Mutating a nanobody against a DUF7734 domain-containing protein

The target, a DUF7734 domain-containing protein from Synechococcus elongatus: MTLPIHQLEQYSLRHRDWVLRVLAEDQGKAVELLVFRGFSSSLTQPTDFDPDVPVLPASATIQSVQRFRSPYNAEQPLAPPQTWADFAAALEAE

The starting nanobody: QVQLVESGGGLVQPGRSLRLSCAASGYDFDDKLLAWYRQAPGKQRELVASIEDESRIVYADSVKGRFTISRDNGKNTVYLQMNSLKPEDTAVYYCNVEHSRYWGQGTQVTVSS

Predicted structure:
């Protein structure tokens, strides 16, 4: 089974001018990521994040995904946030 | 190993200028989207300016006409010229490449009388 974050990374390769903002939870802690052109990066306290560790571990739960145009600007989304369930269903339709 | 080093920050009076630099090692900036972000205390990191090539430059509304982003691929460096600085520009400034996880430690800009 492909992890949800890897599915989003593949999706971002098909839409190279989009940045995906991902809200997730890992062990009760909120995590915010940007996914762009096949890669994920953390928005939360990046100076403490070990670059050799996956940005989002398999234990984390993705809560929502929101599309933006590159360059990322939080004030200019392309669409409202979607739950992971709704976003995953949309991925299968493409 | 990729390293990004921001420099050029400082304490200045309103209306003055600073020029920020960000040099990379272990990563070639050529043909990459480069950006400056800033983060004030208690706020989220926000876009200041981005450049992919000379025809694809974006500025935040709050800095248009005052800040200029540029790049020198031969020096693997991106610059931010900041003119007419205001107290609202006080923040730590970070450079970033391709919205990647690679960030430097940032450079502090403080605008105060």
């Amino acid at each position: 089974m492909t992890l949800p974050i890897h599915q989003l990374e593949q999706y971002s390769l098909r839409h190279r001018d989009w940045v995906l903002r991902v809200l997730a939870e890992d062990q009760g802690k909120a995590v915010e990521l940007l996914v762009f052109r096949g890669f994920s990066s953390s928005l939360t306290q990046p100076t403490d994040f070990d670059p050799d560790v996956p940005v989002l571990p398999a234990s984390a739960t993705i809560q929502s995904v929101q599309r933006f145009r590159s360059p990322y600007n939080a004030e200019q989304p392309l669409a409202p946030p979607q739950t992971w369930a709704d976003f995953a269903a949309a991925l299968e339709a493409e | 190993q990729v390293q990004l080093v921001e420099s050029g920050g400082g304490l200045v009076q309103p209306g003055r200028s600073l020029r920020l630099s960000c040099a990379a090692s272990g990563y070639d900036f050529d043909d990459k989207l480069l950006a400056w972000y800033r983060q004030a205390p208690g706020k989220q990191r926000e876009l200041v300016a981005s450049i992919e090539d000379e025809s694809r430059i974006v500025y935040a509304d709050s800095v248009k006409g005052r800040f200029t982003i540029s790049r020198d691929n031969g020096k693997n460096t991106v610059y931010l010229q900041m003119n007419s600085l205001k107290p609202e520009d006080t923040a730590v400034y970070y450079c970033n490449v391709e919205h990647s996880r690679y960030w430097g430690q940032g450079t502090q800009v403080t605008v105060s009388s």

The site spans target strands bearing Phe36 and Phe39 to Ser42, and loops that include Arg37, Leu43, Thr47 to Pro51 and Ser70 to Asn73. Residues are numbered sequentially along each chain, not by an antibody scheme. All structures and binding changes here are computational predictions, not observations. Each trial makes one mutation in the template, the best nanobody so far.

1. What follows from E98F, given that Glu98 in CDR3 lies against the target's Phe36 and forms a salt bridge with its Arg37? Predicted binding is reduced, and the nanobody can no longer be placed reliably. Phenylalanine could suit an aromatic neighbour but cannot pair with a positive charge, so the lost salt bridge or the added bulk may be responsible.

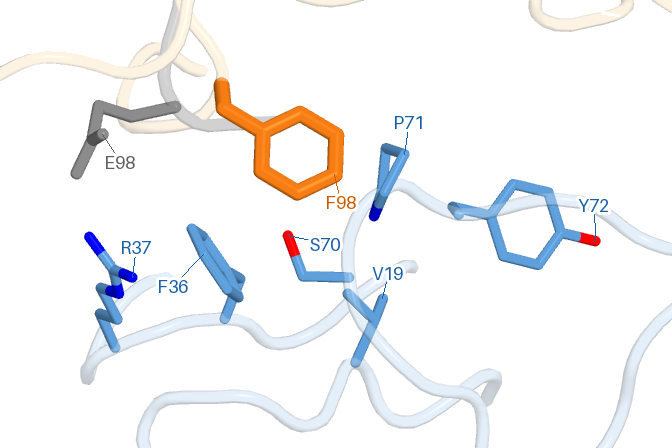
E98F laid onto the template's pose near target Phe36 and Arg37, with the old side chain gray, the new one orange and target residues blue. These views use one predicted model apiece and draw its polar contacts as dashes; the discussion ignores those that don't recur across predictions.

2. Val58 in CDR2 rests on the target's Pro71; how does V58G fare? The modelled interface improves greatly, and this variant becomes the template. Gly58 only grazes Pro71, and the nanobody shifts. Its Leu47 and Ser50 stop packing on Pro71 and its His99 leaves target Val19, while its Leu33 gains target Phe36 and its Tyr37 and Gln44 gain target Leu43. Removing the side chain probably lets the whole binding face settle into a better fit.

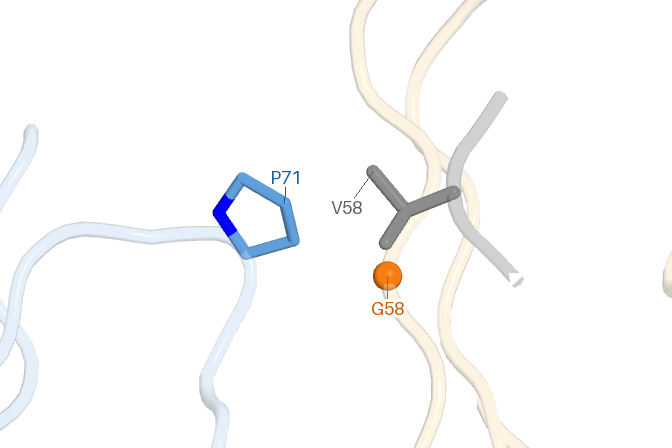
V58G beside target Pro71.

3. In the template, Arg101 of CDR3 lies along target Thr47, Phe49 and Pro51. It hydrogen-bonds to the backbones of target Asp48, Asp50 and Val53, and through its own backbone to Thr47. What does R101S do? It is predicted to destabilize the complex severely, leaving no dependable pose. Serine is presumably too short to span this loop, and it cannot match arginine's several hydrogen-bond donors.

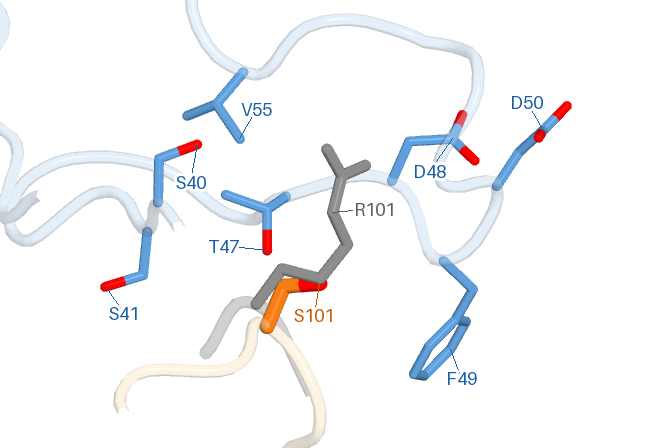
R101S laid onto the template's pose near target Thr47, Asp48, Phe49 and Asp50.

4. How does the complex respond to H99W, where His99 of CDR3 sits against target Phe36 and makes a backbone hydrogen bond to target Ser41? The predicted effect is strongly negative, and the binding arrangement becomes uncertain. Tryptophan is still aromatic, but its double ring may not fit a space suited to histidine's small, polar one.

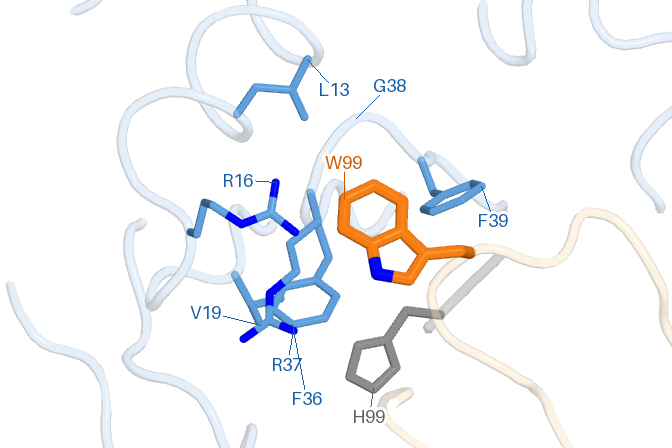
H99W laid onto the template's pose near target Val19, Phe36 and Phe39.

5. R101T puts a small, branched side chain in place of the arginine that runs along the target's loop from Thr47 to Val53. How does it rank? Far worse, with no trustworthy pose. Threonine adds a methyl group to serine but little reach, so it probably leaves the same backbone carbonyls without a partner.

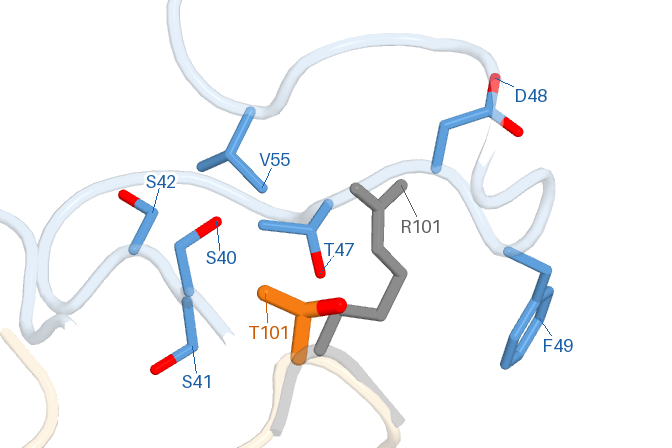
R101T laid onto the template's pose near target Ser41, Thr47, Asp48 and Phe49.

6. What happens when H99V replaces the histidine on target Phe36 with a compact aliphatic residue? Predicted binding is sharply reduced, and the model settles on no clear arrangement. Valine offers neither a flat ring nor polar nitrogens. Since both a larger and a smaller residue do poorly, histidine's particular shape or polarity seems to matter.

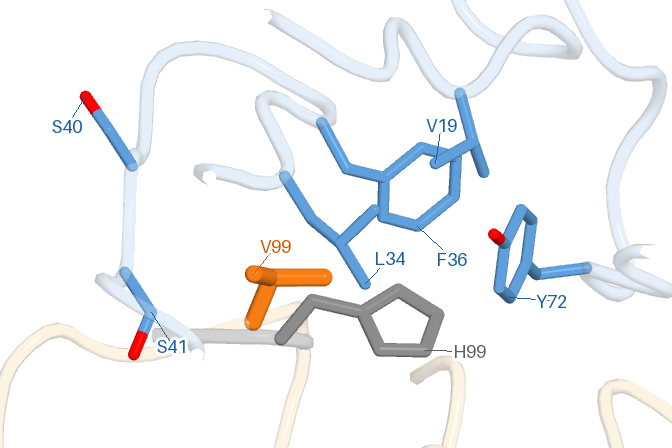
H99V near target Leu34, Phe36 and Ser41.

7. Ser100 in CDR3 touches the target's Phe39. What is the effect of S100M? The modelled interface deteriorates badly, and the nanobody's position is left in doubt. Methionine often packs well on aromatic rings, but here it may lack room, and it gives up serine's hydroxyl.

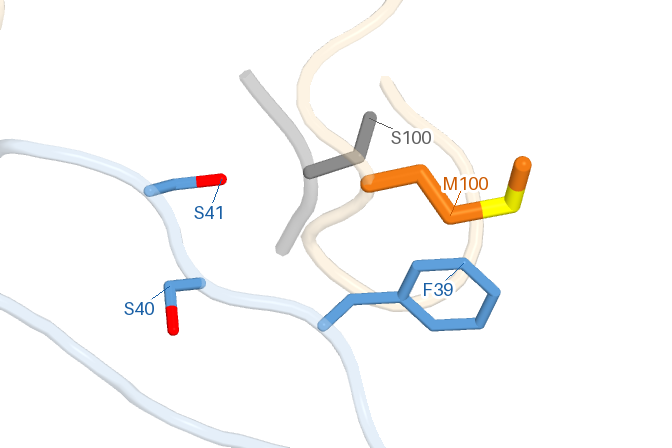
S100M beside target Phe39, Ser40 and Ser41.

8. And what of S100A, which removes only the hydroxyl from that serine next to target Phe39? This variant ranks far worse and has no reliable pose. Crowding cannot explain the loss, since alanine is smaller. The hydroxyl may help hold CDR3 in shape, although serine's contact with the target does not establish this.

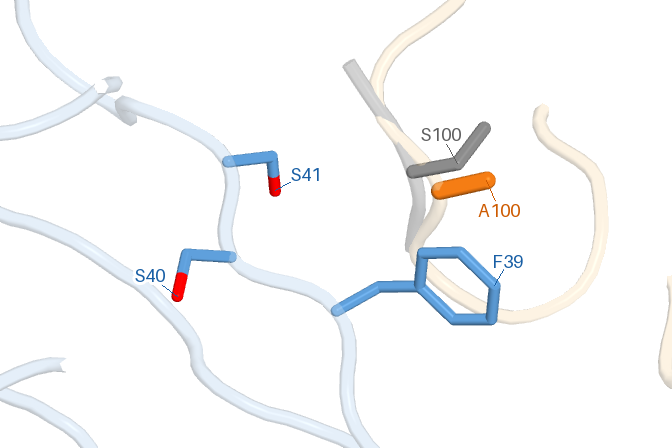
S100A beside target Phe39, Ser40 and Ser41.

9. Leu33 in CDR1 leans on the target's Phe36; what does L33W bring? The predicted effect is large and negative, with no convincing placement of the nanobody. Both residues are hydrophobic, so the likely problem is shape: a rigid indole may not fit where leucine does.

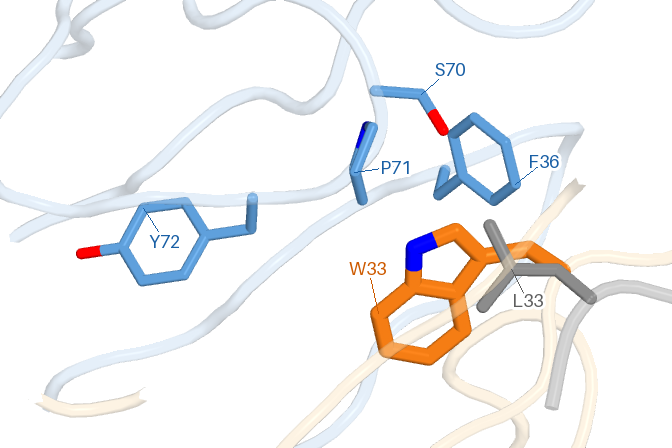
L33W near target Phe36, Pro71 and Tyr72.

10. How does G58D change matters, adding a short acidic side chain where the CDR2 glycine just brushes target Pro71? It is predicted to destabilize the complex greatly, and the pose becomes unreliable. Aspartate restores bulk at a position that benefited from losing valine, and proline offers nothing to balance its charge.

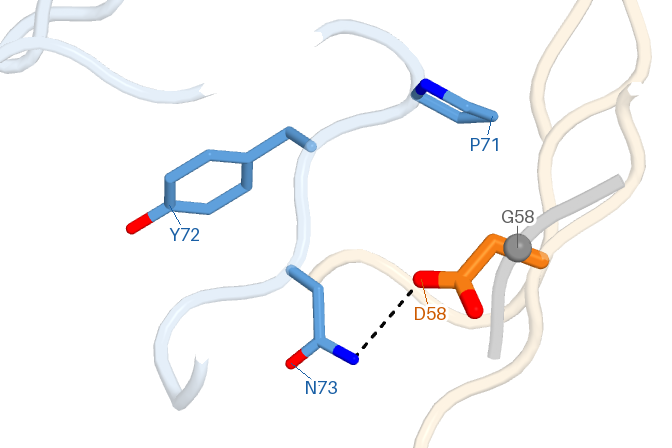
G58D near target Pro71, Tyr72 and Asn73.

11. The nanobody's Leu34, in CDR1, has no lasting contact with the target. What does L34F do? Predicted binding is improved, and the template now carries both V58G and L34F. The new phenylalanine makes no consistent target contact either, and the nanobody's Gln44 stops packing on target Leu43. These contacts do not explain the gain; a firmer nanobody core that supports the binding loops is one possibility.

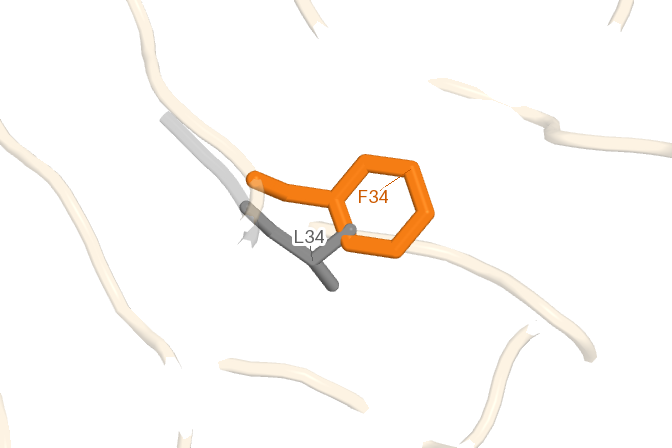
L34F, with no target residue close enough to be drawn.

12. H99F exchanges one single ring for another at the CDR3 histidine that meets target Phe36 and, by its backbone, Ser41. How does it compare with the template? It ranks far worse, and no pose can be trusted. Phenylalanine is the nearest in shape of the three replacements, which suggests that histidine's polar nitrogens or smaller ring matter more than aromatic character alone.

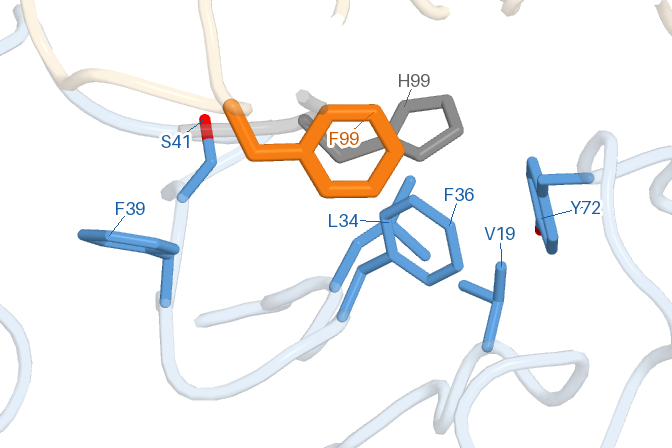
H99F near target Phe36, Phe39, Ser41 and Tyr72.

13. Arg56 in CDR2 makes only glancing contact with target Pro71. What comes of reversing its charge with R56E? Predicted binding is greatly reduced, and the complex takes no well-defined form. So faint a contact does not account for this. The new negative charge may be repelled by acidic neighbours, such as the nanobody's own Glu52, Asp53 and Glu54.

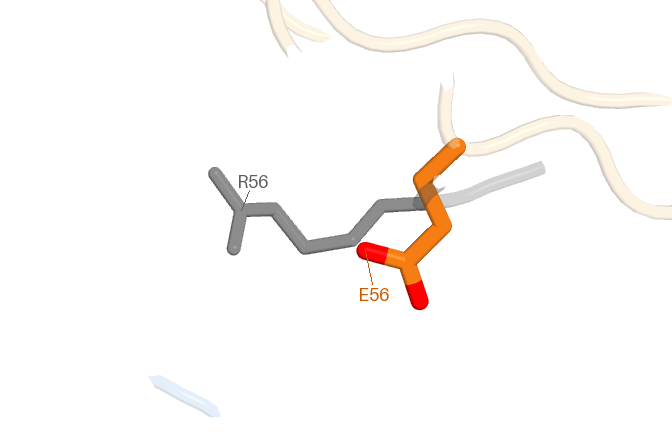
R56E, with no target residue near enough to appear.

14. What if G58Y sets a large aromatic residue where glycine skims target Pro71? The modelled interface deteriorates markedly. Tyr58 does pack on target Pro71, Tyr72 and Asn73, and contacts of the starting design return: binder Arg56 pairs with target Asp17, and binder Glu98 meets target Phe36 and Arg37. However, the nanobody's Tyr37 loses target Leu34, and its Tyr59 and Asp61 lose their hydrogen bonds to target Asn73. The side chain probably props the nanobody away from its better fit, at a cost that the new contacts do not repay.

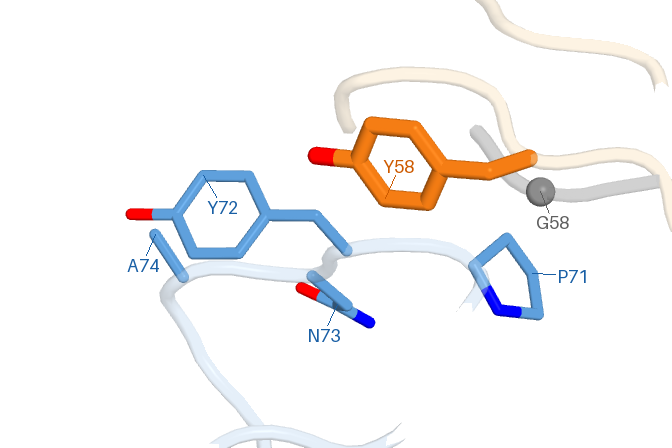
G58Y near target Pro71, Tyr72, Asn73 and Ala74.

15. Ser50 in CDR2 lightly touches target Pro71 and Tyr72; how does S50G turn out? The predicted effect is strongly negative. Gly50 keeps only a faint contact with Pro71. The nanobody's Leu33 gains that proline and its Glu98 gains target Phe36 and Arg37, but its Asp61 loses the hydrogen bond to target Asn73. That bond also disappears with G58Y, so it may mark the favored fit, which serine perhaps supports by steadying the start of CDR2.

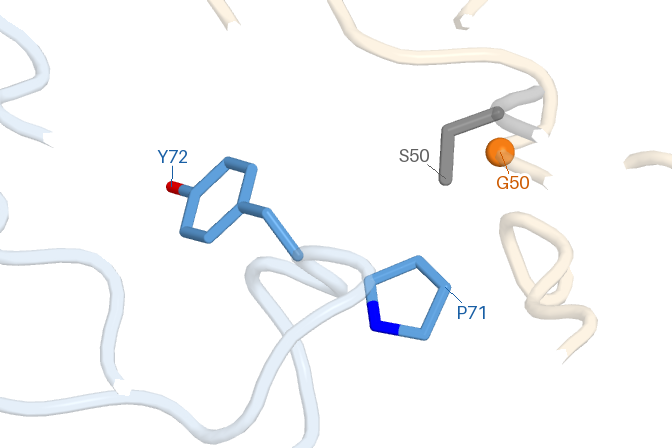
S50G beside target Pro71 and Tyr72.

16. Glu52 in CDR2 forms a salt bridge with the target's Arg37. What results from E52D, which keeps the charge on a shorter side chain? Predicted binding is reduced. Asp52 has no persistent target contact, and the nanobody's Asp53 pairs with Arg37 instead. Binder Arg56 gains target Pro71 and binder Glu98 gains target Phe36, but binder Arg45 leaves target Leu43 and Arg101 loses its backbone hydrogen bond to target Thr47. Glutamate's extra length probably lets the salt bridge form without disturbing these distant contacts.

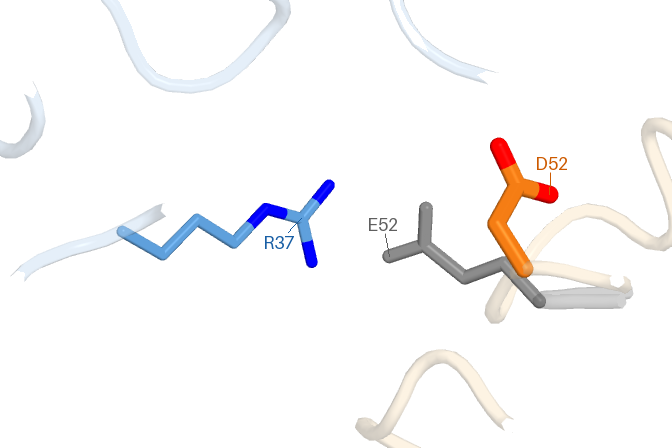
E52D near target Arg37.

17. What is the outcome of L33D, which places an acid where the CDR1 leucine meets target Phe36? The variant ranks far worse, and its position on the target is unresolved. Aspartate likely forfeits hydrophobic packing and is costly to bury beside an aromatic ring. Together with L33W, this points to a need for a medium-sized, nonpolar side chain.

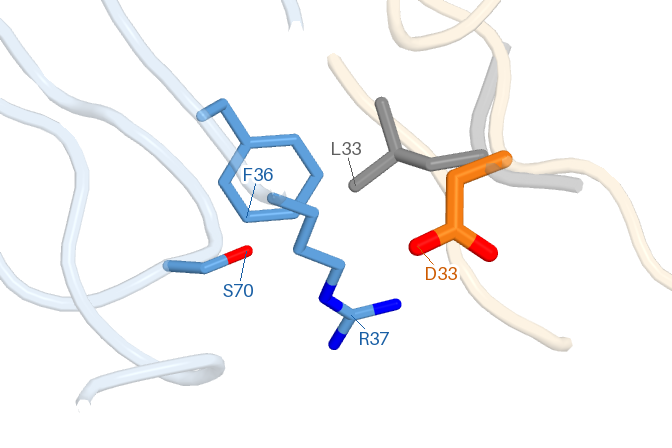
L33D laid onto the template's pose near target Phe36, Arg37 and Ser70.

18. S100H substitutes a polar ring for the CDR3 serine that adjoins target Phe39. How does the complex fare? The modelled interface deteriorates severely, with no credible pose. Histidine can hydrogen-bond but is much bulkier than serine. Taken with methionine and alanine, it suggests that this position needs to be both small and polar.

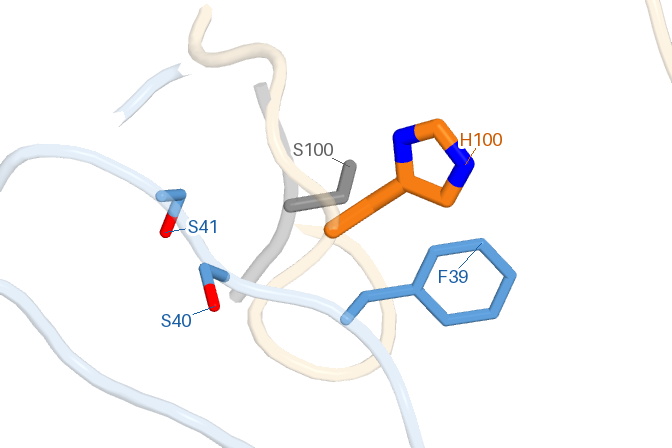
S100H beside target Phe39, Ser40 and Ser41.

19. Tyr102 in CDR3 packs against the target's Phe49; what does Y102E do? It is predicted to destabilize the complex. Glu102 hardly reaches Phe49, and the neighbouring Arg101 loses its packing on that ring, along with backbone hydrogen bonds to target Ser40 and Thr47. Binder Gln44 regains target Leu43 and Ser100 adds a backbone hydrogen bond to target Ser41, but these do not compensate. The tyrosine ring probably both covers Phe49 and helps position Arg101.

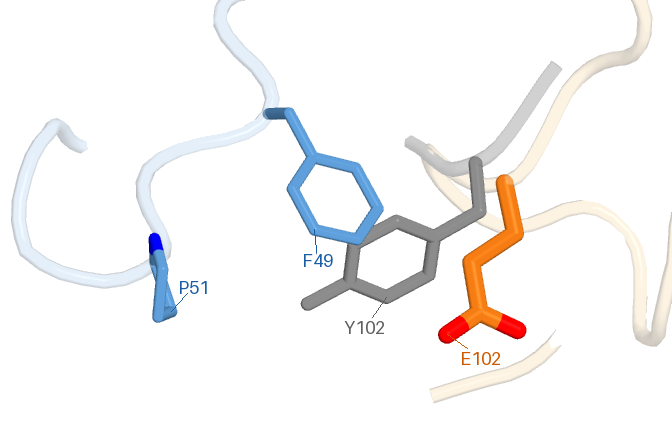
Y102E near target Phe49 and Pro51.

The best design carries V58G and L34F. It ranks far better than the start, and its interface is predicted with confidence.

Its sequence: QVQLVESGGGLVQPGRSLRLSCAASGYDFDDKLFAWYRQAPGKQRELVASIEDESRIGYADSVKGRFTISRDNGKNTVYLQMNSLKPEDTAVYYCNVEHSRYWGQGTQVTVSS

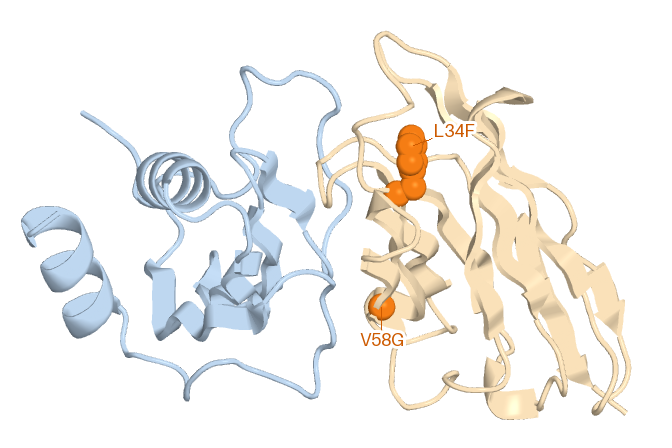
The final complex, with the target pale blue, the nanobody pale orange and the side chains that differ from the start shown as orange spheres.

The predictions favor a binder whose CDR3 follows the target closely: histidine at 99 against target Phe36 and Ser41, serine at 100 beside Phe39, and a long arginine at 101 to hydrogen-bond with the backbone of the Thr47 to Val53 loop. An aromatic residue at 102 suits target Phe49. Glutamate, which contacts target Phe39 from position 98 in the final design, is preferred there to phenylalanine, though this was tested only in the starting design.

Outside CDR3, the predictions favor leucine at 33 on target Phe36, and glutamate at 52 to reach target Arg37. Near target Pro71, they favor glycine at 58, with Ser50 and Arg56 retained. Phenylalanine at 34 appears to help indirectly. The modelled interface also includes binder Tyr37 and Arg45 on target Leu43, Leu47 on target Tyr72, and hydrogen bonds from Tyr59 and Asp61 to target Asn73, though none of these binder residues is mutated here.

The changes to avoid, by these predictions, are adding a side chain at 58, placing large rings at 33 or 99, shortening residue 52 or 101, and introducing acids at 33, 56 or 102. Even modest substitutions at 99 and 100 are poorly tolerated, and a side chain that adds contacts is not favored if it disturbs the overall fit.